# A helical minibinder against pyocin activator protein PrtN

The starting design was a 75-residue minibinder that laid two helices against its target, the pyocin activator protein PrtN from Snodgrassella alvi. All structures and binding outcomes described here were computed, and none was measured in an assay.

Target sequence: MKKYDYKPAIPLNVVIEDWFPDLTFATAKKKAAKQQLPFPVFKIRPSNKAPYMVRILDLANTLKRTSDVAVEDWTSMHI

Starting binder: SSRREALRFLLAAAQLLSELVRDGELSLEEASAIGRLVFRYAKAPKGEAEFARDNPEIYEYLRRAHEERRRRAAQ

In silico complex, binder last:
Amino acid sequence: MKKYDYKPAIPLNVVIEDWFPDLTFATAKKKAAKQQLPFPVFKIRPSNKAPYMVRILDLANTLKRTSDVAVEDWTSMHI
Amino acid sequence: SSRREALRFLLAAAQLLSELVRDGELSLEEASAIGRLVFRYAKAPKGEAEFARDNPEIYEYLRRAHEERRRRAAQ
């Protein structure tokens, strides 16, 4: 029984606002419900009003995987 | 290079904050708030330096906590 999660998380709207400004939050919620975002999301309680949350470590790992491909391109371009 | 450094900061801080919550040194709410700040700065090439400039007390807390855990792991 793994009742306790020690992993910090932030609301999906913050993630979208800070990193995906071209994506509306309404669209992001639809993608979250269909599991179509590139990172895992969850709700802390079973409620339609509960916000989707993203664990910061999961988001960092997703960005690292994506950035490893993009960083290789940037390194070839002298950045 | 700079993006890798910002992402390394994000990953290291995310791991550290999780450990601090596990050990009872921060609440989950506190660690999540700090994590949001770190994540926001990870967009910028010099995100760690800018985080330290803007949040010197939080940064020093994290730096000292990180160093203590590294020292303990080396034993």

On binder helix 1, Leu7, Leu10, Leu11 and Ala14 covered a helical patch formed by target Ile56, Leu57, Ala60 and Leu63. Helix 2 followed the target from Lys7 to Ile10 and brought binder Phe39 against target Trp19.

Each step made replacements in the parent, the best design up to that point. Residues belong to the binder unless marked as the target's.

## The two contact helices

Step 1 introduced R8D/L11Q into helix 1, where Arg8 had no stable partner and Leu11 rested on target Ala60. With the pair in place, the target was predicted to be engaged far better. Asp8 formed a salt bridge with target Lys64, while Gln11 stayed against target Ala60 and hydrogen-bonded to target Asn61 and Lys64. Matching these polar groups probably helped, though the credit could not be divided. This variant became the parent.

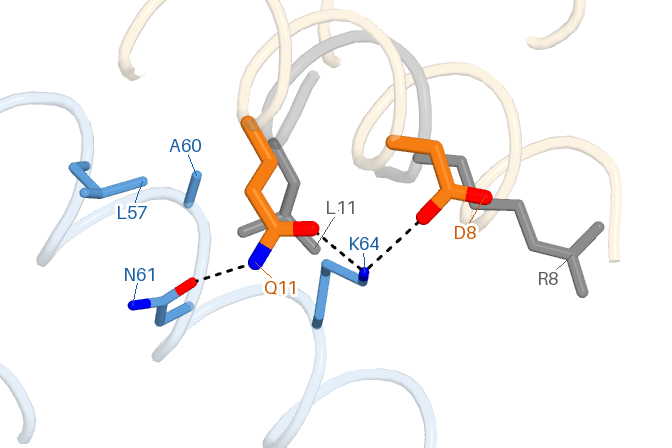
R8D/L11Q is shown near target Ala60, Asn61 and Lys64, with old side chains gray, new ones orange and target residues blue. The close-ups each come from a single predicted structure, whose polar contacts are dashed; the discussion ignores those that don't recur across predictions.

Step 2 placed L28E/F39K in helix 2. Leu28 had touched target Tyr6 and Lys7, and Phe39 had lain among target Ile10, Val15, Asp18, Trp19 and Leu59. In their presence, the replacements appeared to diminish predicted binding greatly. No reliable bound arrangement emerged. A charge in the largely nonpolar site around position 39 could be costly, but either replacement might have been responsible.

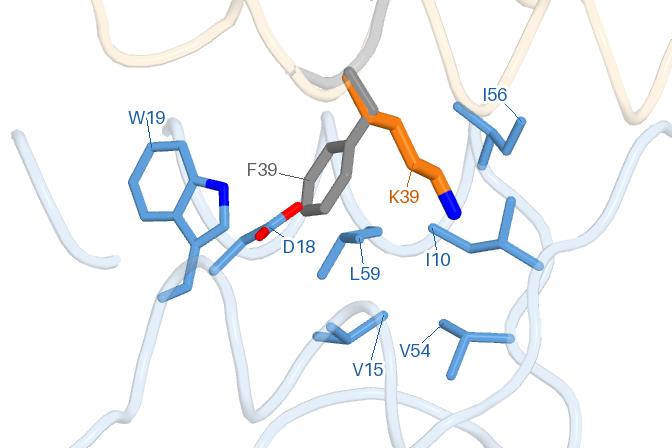
F39K is laid onto the parent's pose, among target Ile10, Val15, Trp19 and Leu59.

Step 3, A14L, enlarged a helix 1 residue that sat against target Ile56 and Leu57. The modeled complex suggested much looser binding. Leu14 kept both neighbors and reached target Pro8, but the binder shifted. Despite new helix 2 contacts, Leu7 left target Trp19 and Leu63, and Asp8 lost its salt bridge. The extra bulk probably prevented helix 1 from seating closely.

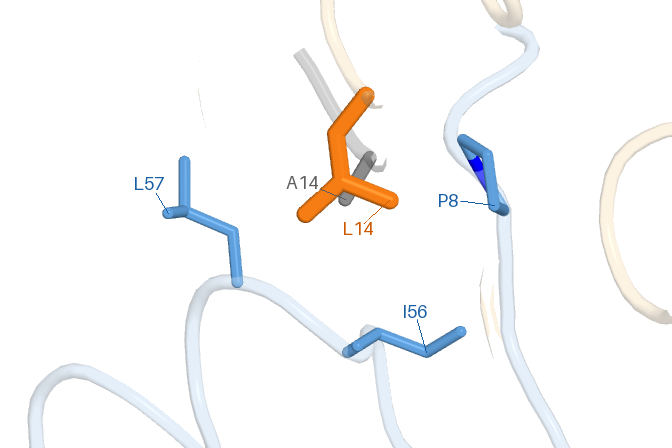
A14L is shown with target Pro8, Ile56 and Leu57.

## Helix 2 along the target's N-terminal segment

Step 4, R36L, replaced an arginine lying against target Ile10 and Val14. With leucine in place, the target was predicted to be engaged about as well as by the parent. Leu36 retained target Ile10, and Arg40 gained a salt bridge with target Asp18. The charge at position 36 seemed dispensable.

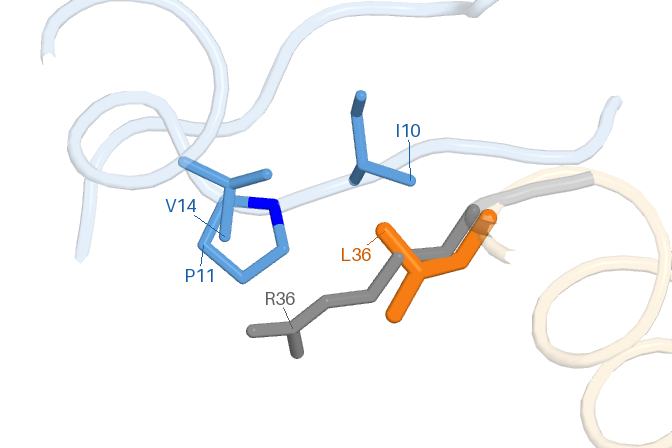
R36L is shown with target Ile10, Pro11 and Val14.

Step 5, L28K, changed the leucine beside target Tyr6 and Lys7. In the presence of lysine, computed binding fell sharply. Lys28 kept only target Tyr6. Although Leu17 gained target Pro8, Ala31 and Ser32 lost it, and Arg22 left target Tyr6. A charged side chain apparently unsettled the surrounding packing.

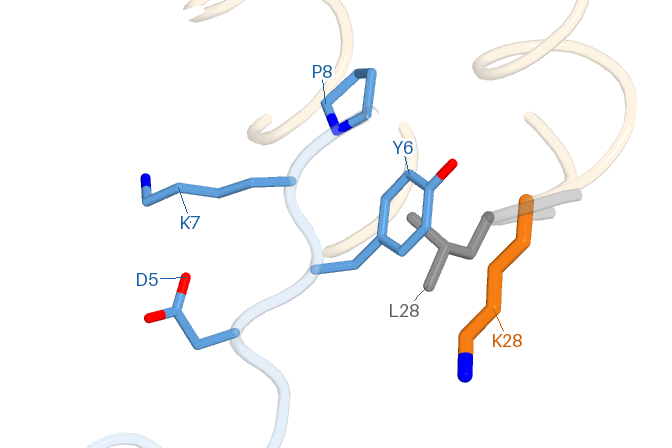
L28K is shown with target Asp5, Tyr6, Lys7 and Pro8.

Step 6, R36G, removed the side chain that met target Ile10 and Val14. The model suggested essentially unchanged binding. Gly36 only grazed target Ile10 and Ile56, implying that the arginine's packing had contributed little. A visible contact need not be an important one.

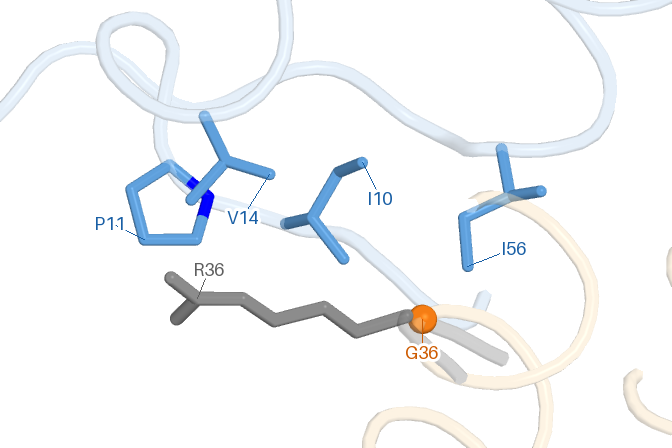
R36G is shown with target Ile10, Val14 and Ile56.

Step 7, L28H, again altered the neighbor of target Tyr6 and Lys7. With histidine in place, predicted engagement roughly matched the parent's. His28 hydrogen-bonded to the backbone of target Lys7. Histidine is mostly uncharged at neutral pH, which may explain why it was tolerated where lysine was not.

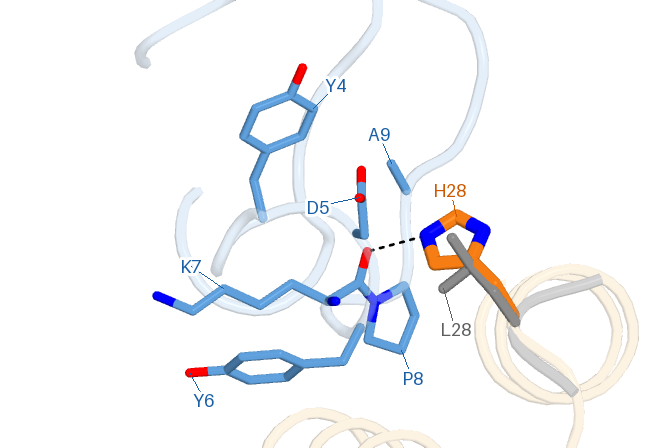
L28H is shown along target Tyr4 through Ala9.

## The margins of the interface

Step 8, R22L, changed a helix 1 residue resting on target Tyr6. In the presence of leucine, modeled binding appeared unaffected. Leu22 met the same ring, suggesting that either side chain supplied adequate nonpolar surface.

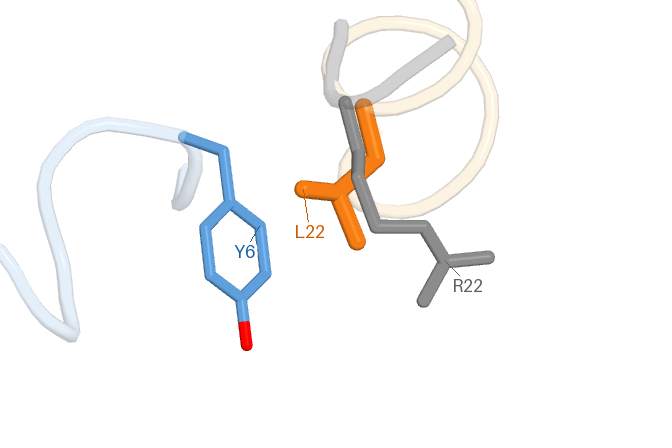
R22L is shown beside target Tyr6.

Step 9, R3N, replaced a residue in the N-terminal loop that only brushed target Trp19. The modeled complex suggested tighter binding, and the variant became the parent. Asn3 touched the tryptophan just as lightly, so the contacts did not explain the gain.

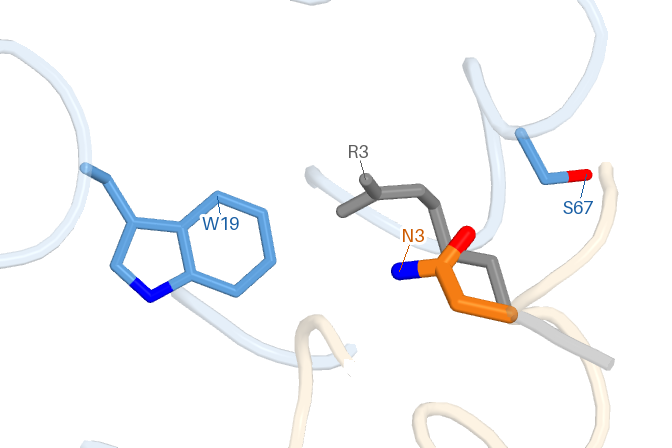
R3N is shown with target Trp19 and Ser67.

Step 10 combined S1Y/S18V. Ser1, at the chain's tip, had no lasting target contact, while Ser18 in helix 1 met target Lys7. With both replacements in place, the target was predicted to be engaged less well. Tyr1 found no partner and Val18 still met target Lys7, leaving the cause unclear.

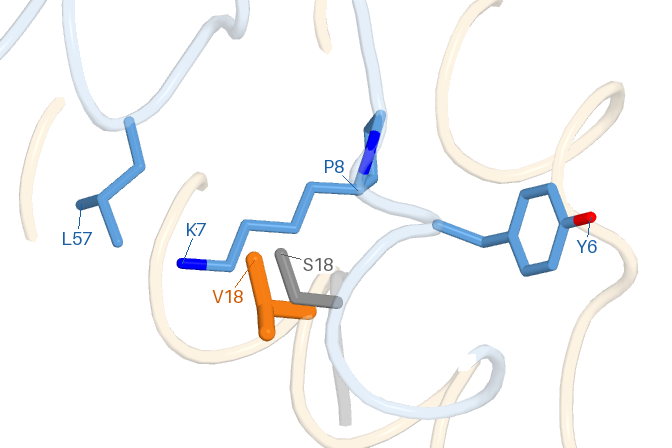
S18V is shown with target Tyr6, Lys7, Pro8 and Leu57.

Step 11 made L28E alone, replacing a leucine that in this parent skimmed target Asp5 through Pro8. In its presence, predicted binding was greatly diminished. Glu28 lay against target Tyr4 and Tyr6 and hydrogen-bonded to the former. As other contacts rearranged, Arg22 lost target Tyr6 and Ala31 lost target Pro8, just as with lysine. Charge of either sign thus seemed unsuitable here, and L28E might have accounted for much of the loss in step 2.

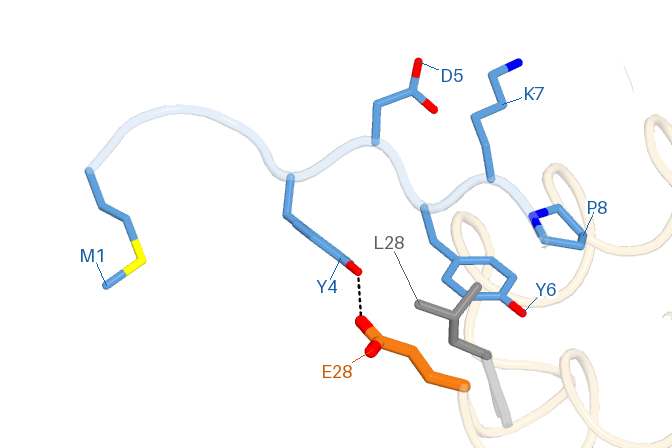
L28E is shown with target Tyr4, Tyr6, Lys7 and Pro8.

## The patch around target Trp19

Step 12, F39L, trimmed the helix 2 residue lying among target Ile10, Val15, Asp18, Trp19 and Leu59. The model suggested tighter binding, and Leu39 was carried forward. It contacted only target Trp19 and Leu59. Leucine probably fitted this hydrophobic site more comfortably than the rigid ring, even though it reached fewer neighbors.

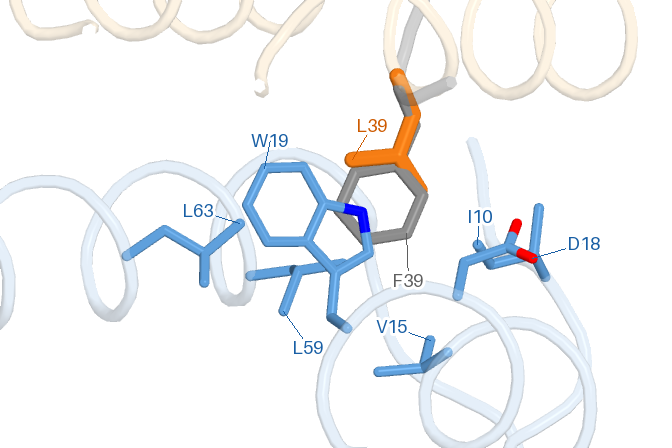
F39L is shown among target Ile10, Val15, Trp19 and Leu59.

## The rim near target Leu57

Step 13 combined S18E/R36F. Ser18 had lightly touched target Tyr6, Lys7 and Pro8, and Arg36 had lain on target Ile10 and Val14. With the pair in place, predicted engagement stayed near the parent's. Glu18 formed salt bridges with target Lys7 and Arg55 and met target Pro8 and Leu57, while Phe36 kept the arginine's neighbors. The cost of stripping water from the charges may have offset their attraction.

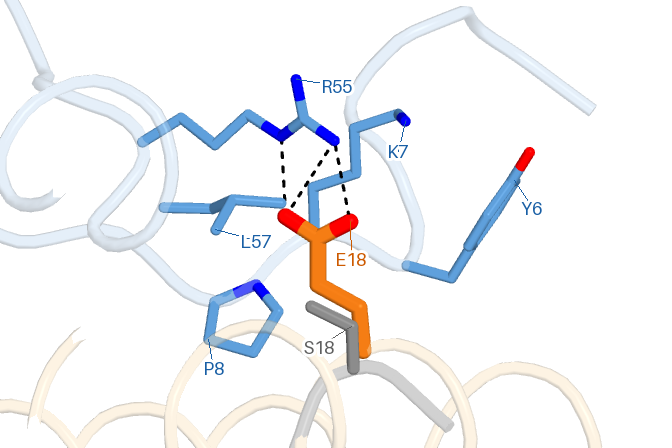
S18E is shown with target Lys7, Pro8, Arg55 and Leu57.

Step 14, Q15I, changed a helix 1 residue just within reach of target Leu57. In the presence of isoleucine, computed binding appeared unaffected. Ile15 met that leucine more fully, but the contact was perhaps too peripheral to matter.

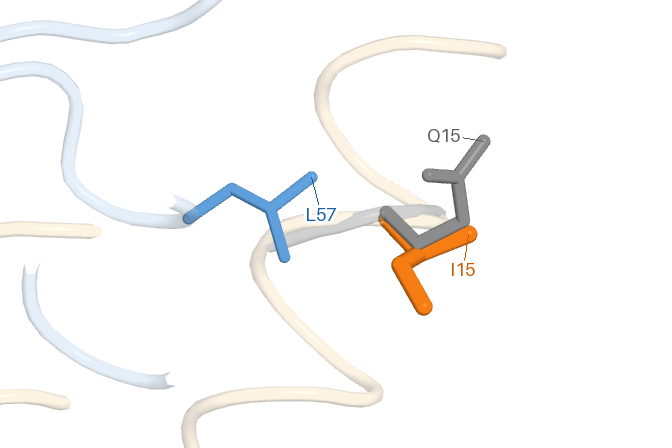
Q15I is shown beside target Leu57.

Step 15, S18D, replaced the serine that grazed target Tyr6, Lys7 and Pro8. The modeled complex suggested no real change in binding. Binder Asp18 only brushed target Lys7, Pro8 and Leu57. Val21 moved from target Tyr6 to target Pro8, and Arg22 also left the tyrosine, so those ring contacts seemed expendable.

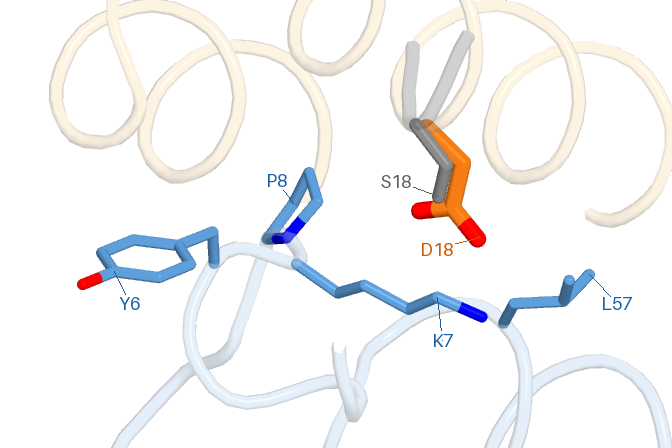
S18D is shown with target Tyr6, Lys7, Pro8 and Leu57.

## Polar contacts and packing across both helices

Step 16 combined R4H/L39F. Arg4 in helix 1 had formed a salt bridge with target Asp68, and Leu39 had touched target Trp19 and Leu59. With these replacements in place, the target was predicted to be engaged less well. His4 hydrogen-bonded to target Ser67 in place of the salt bridge, and Phe39 recovered its broader contacts. Step 12 suggested that restoring phenylalanine contributed to the loss, but the share due to His4 was unknown.

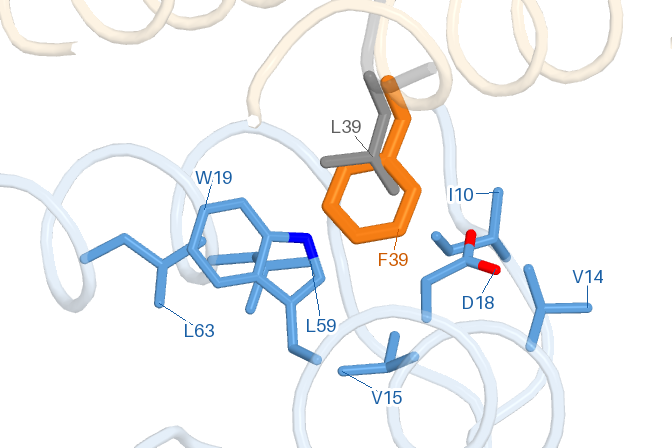
L39F is shown among target Ile10, Val15, Asp18, Trp19 and Leu59.

Step 17 combined D8Q/S32V. Asp8 had paired with target Lys64, while Ser32 had touched target Pro8 and hydrogen-bonded to the backbone of target Ala9. In the presence of both replacements, predicted binding appeared unaffected. Gln8 and Val32 still lay against target Lys64 and Pro8, respectively, but both polar links disappeared, as did the hydrogen bond from Gln11 to target Lys64. Those links seemed inessential, perhaps because packing compensated.

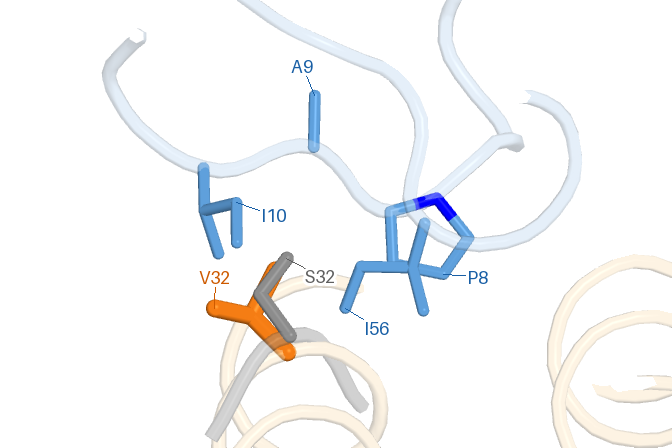
S32V is shown with target Pro8, Ala9, Ile10 and Ile56.

## The complete interface

The best design overall was the parent established in step 12. It carried R3N/R8D/L11Q/F39L, had a confidently modeled interface, and was predicted to bind far better than the start.

Final binder: SSNREALDFLQAAAQLLSELVRDGELSLEEASAIGRLVLRYAKAPKGEAEFARDNPEIYEYLRRAHEERRRRAAQ

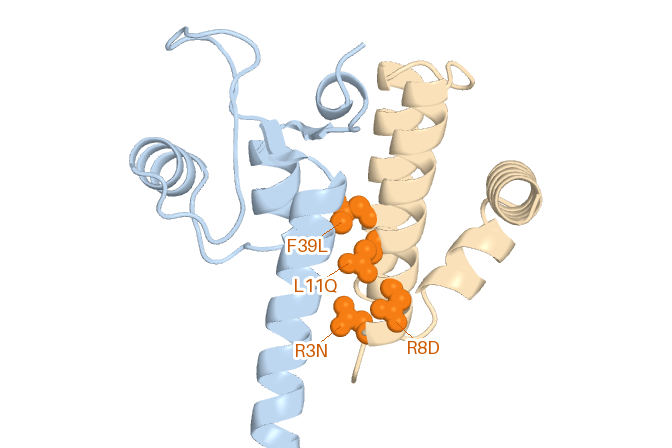
The final complex is shown with the target pale blue, the binder pale orange and side chains that differ from the start as orange spheres.

The predictions favored a close hydrophobic fit bordered by polar residues. On helix 1, Leu7, Leu10 and a small Ala14 covered the target helix from Ile56 to Lys64. Asp8 and Gln11 together suited the polar edge at target Asn61 and Lys64, although the salt bridge itself seemed optional. On helix 2, leucine was preferred to phenylalanine at position 39, against target Trp19 and Leu59, and position 28 called for an uncharged residue such as leucine or histidine. Asparagine was favored over arginine at position 3, for no evident structural reason.

Positions 15, 22 and 36 tolerated the replacements tried, and added contacts at the rim brought no predicted benefit. The clearest things to avoid, according to the models, were extra bulk at position 14 and a charge of either sign at position 28.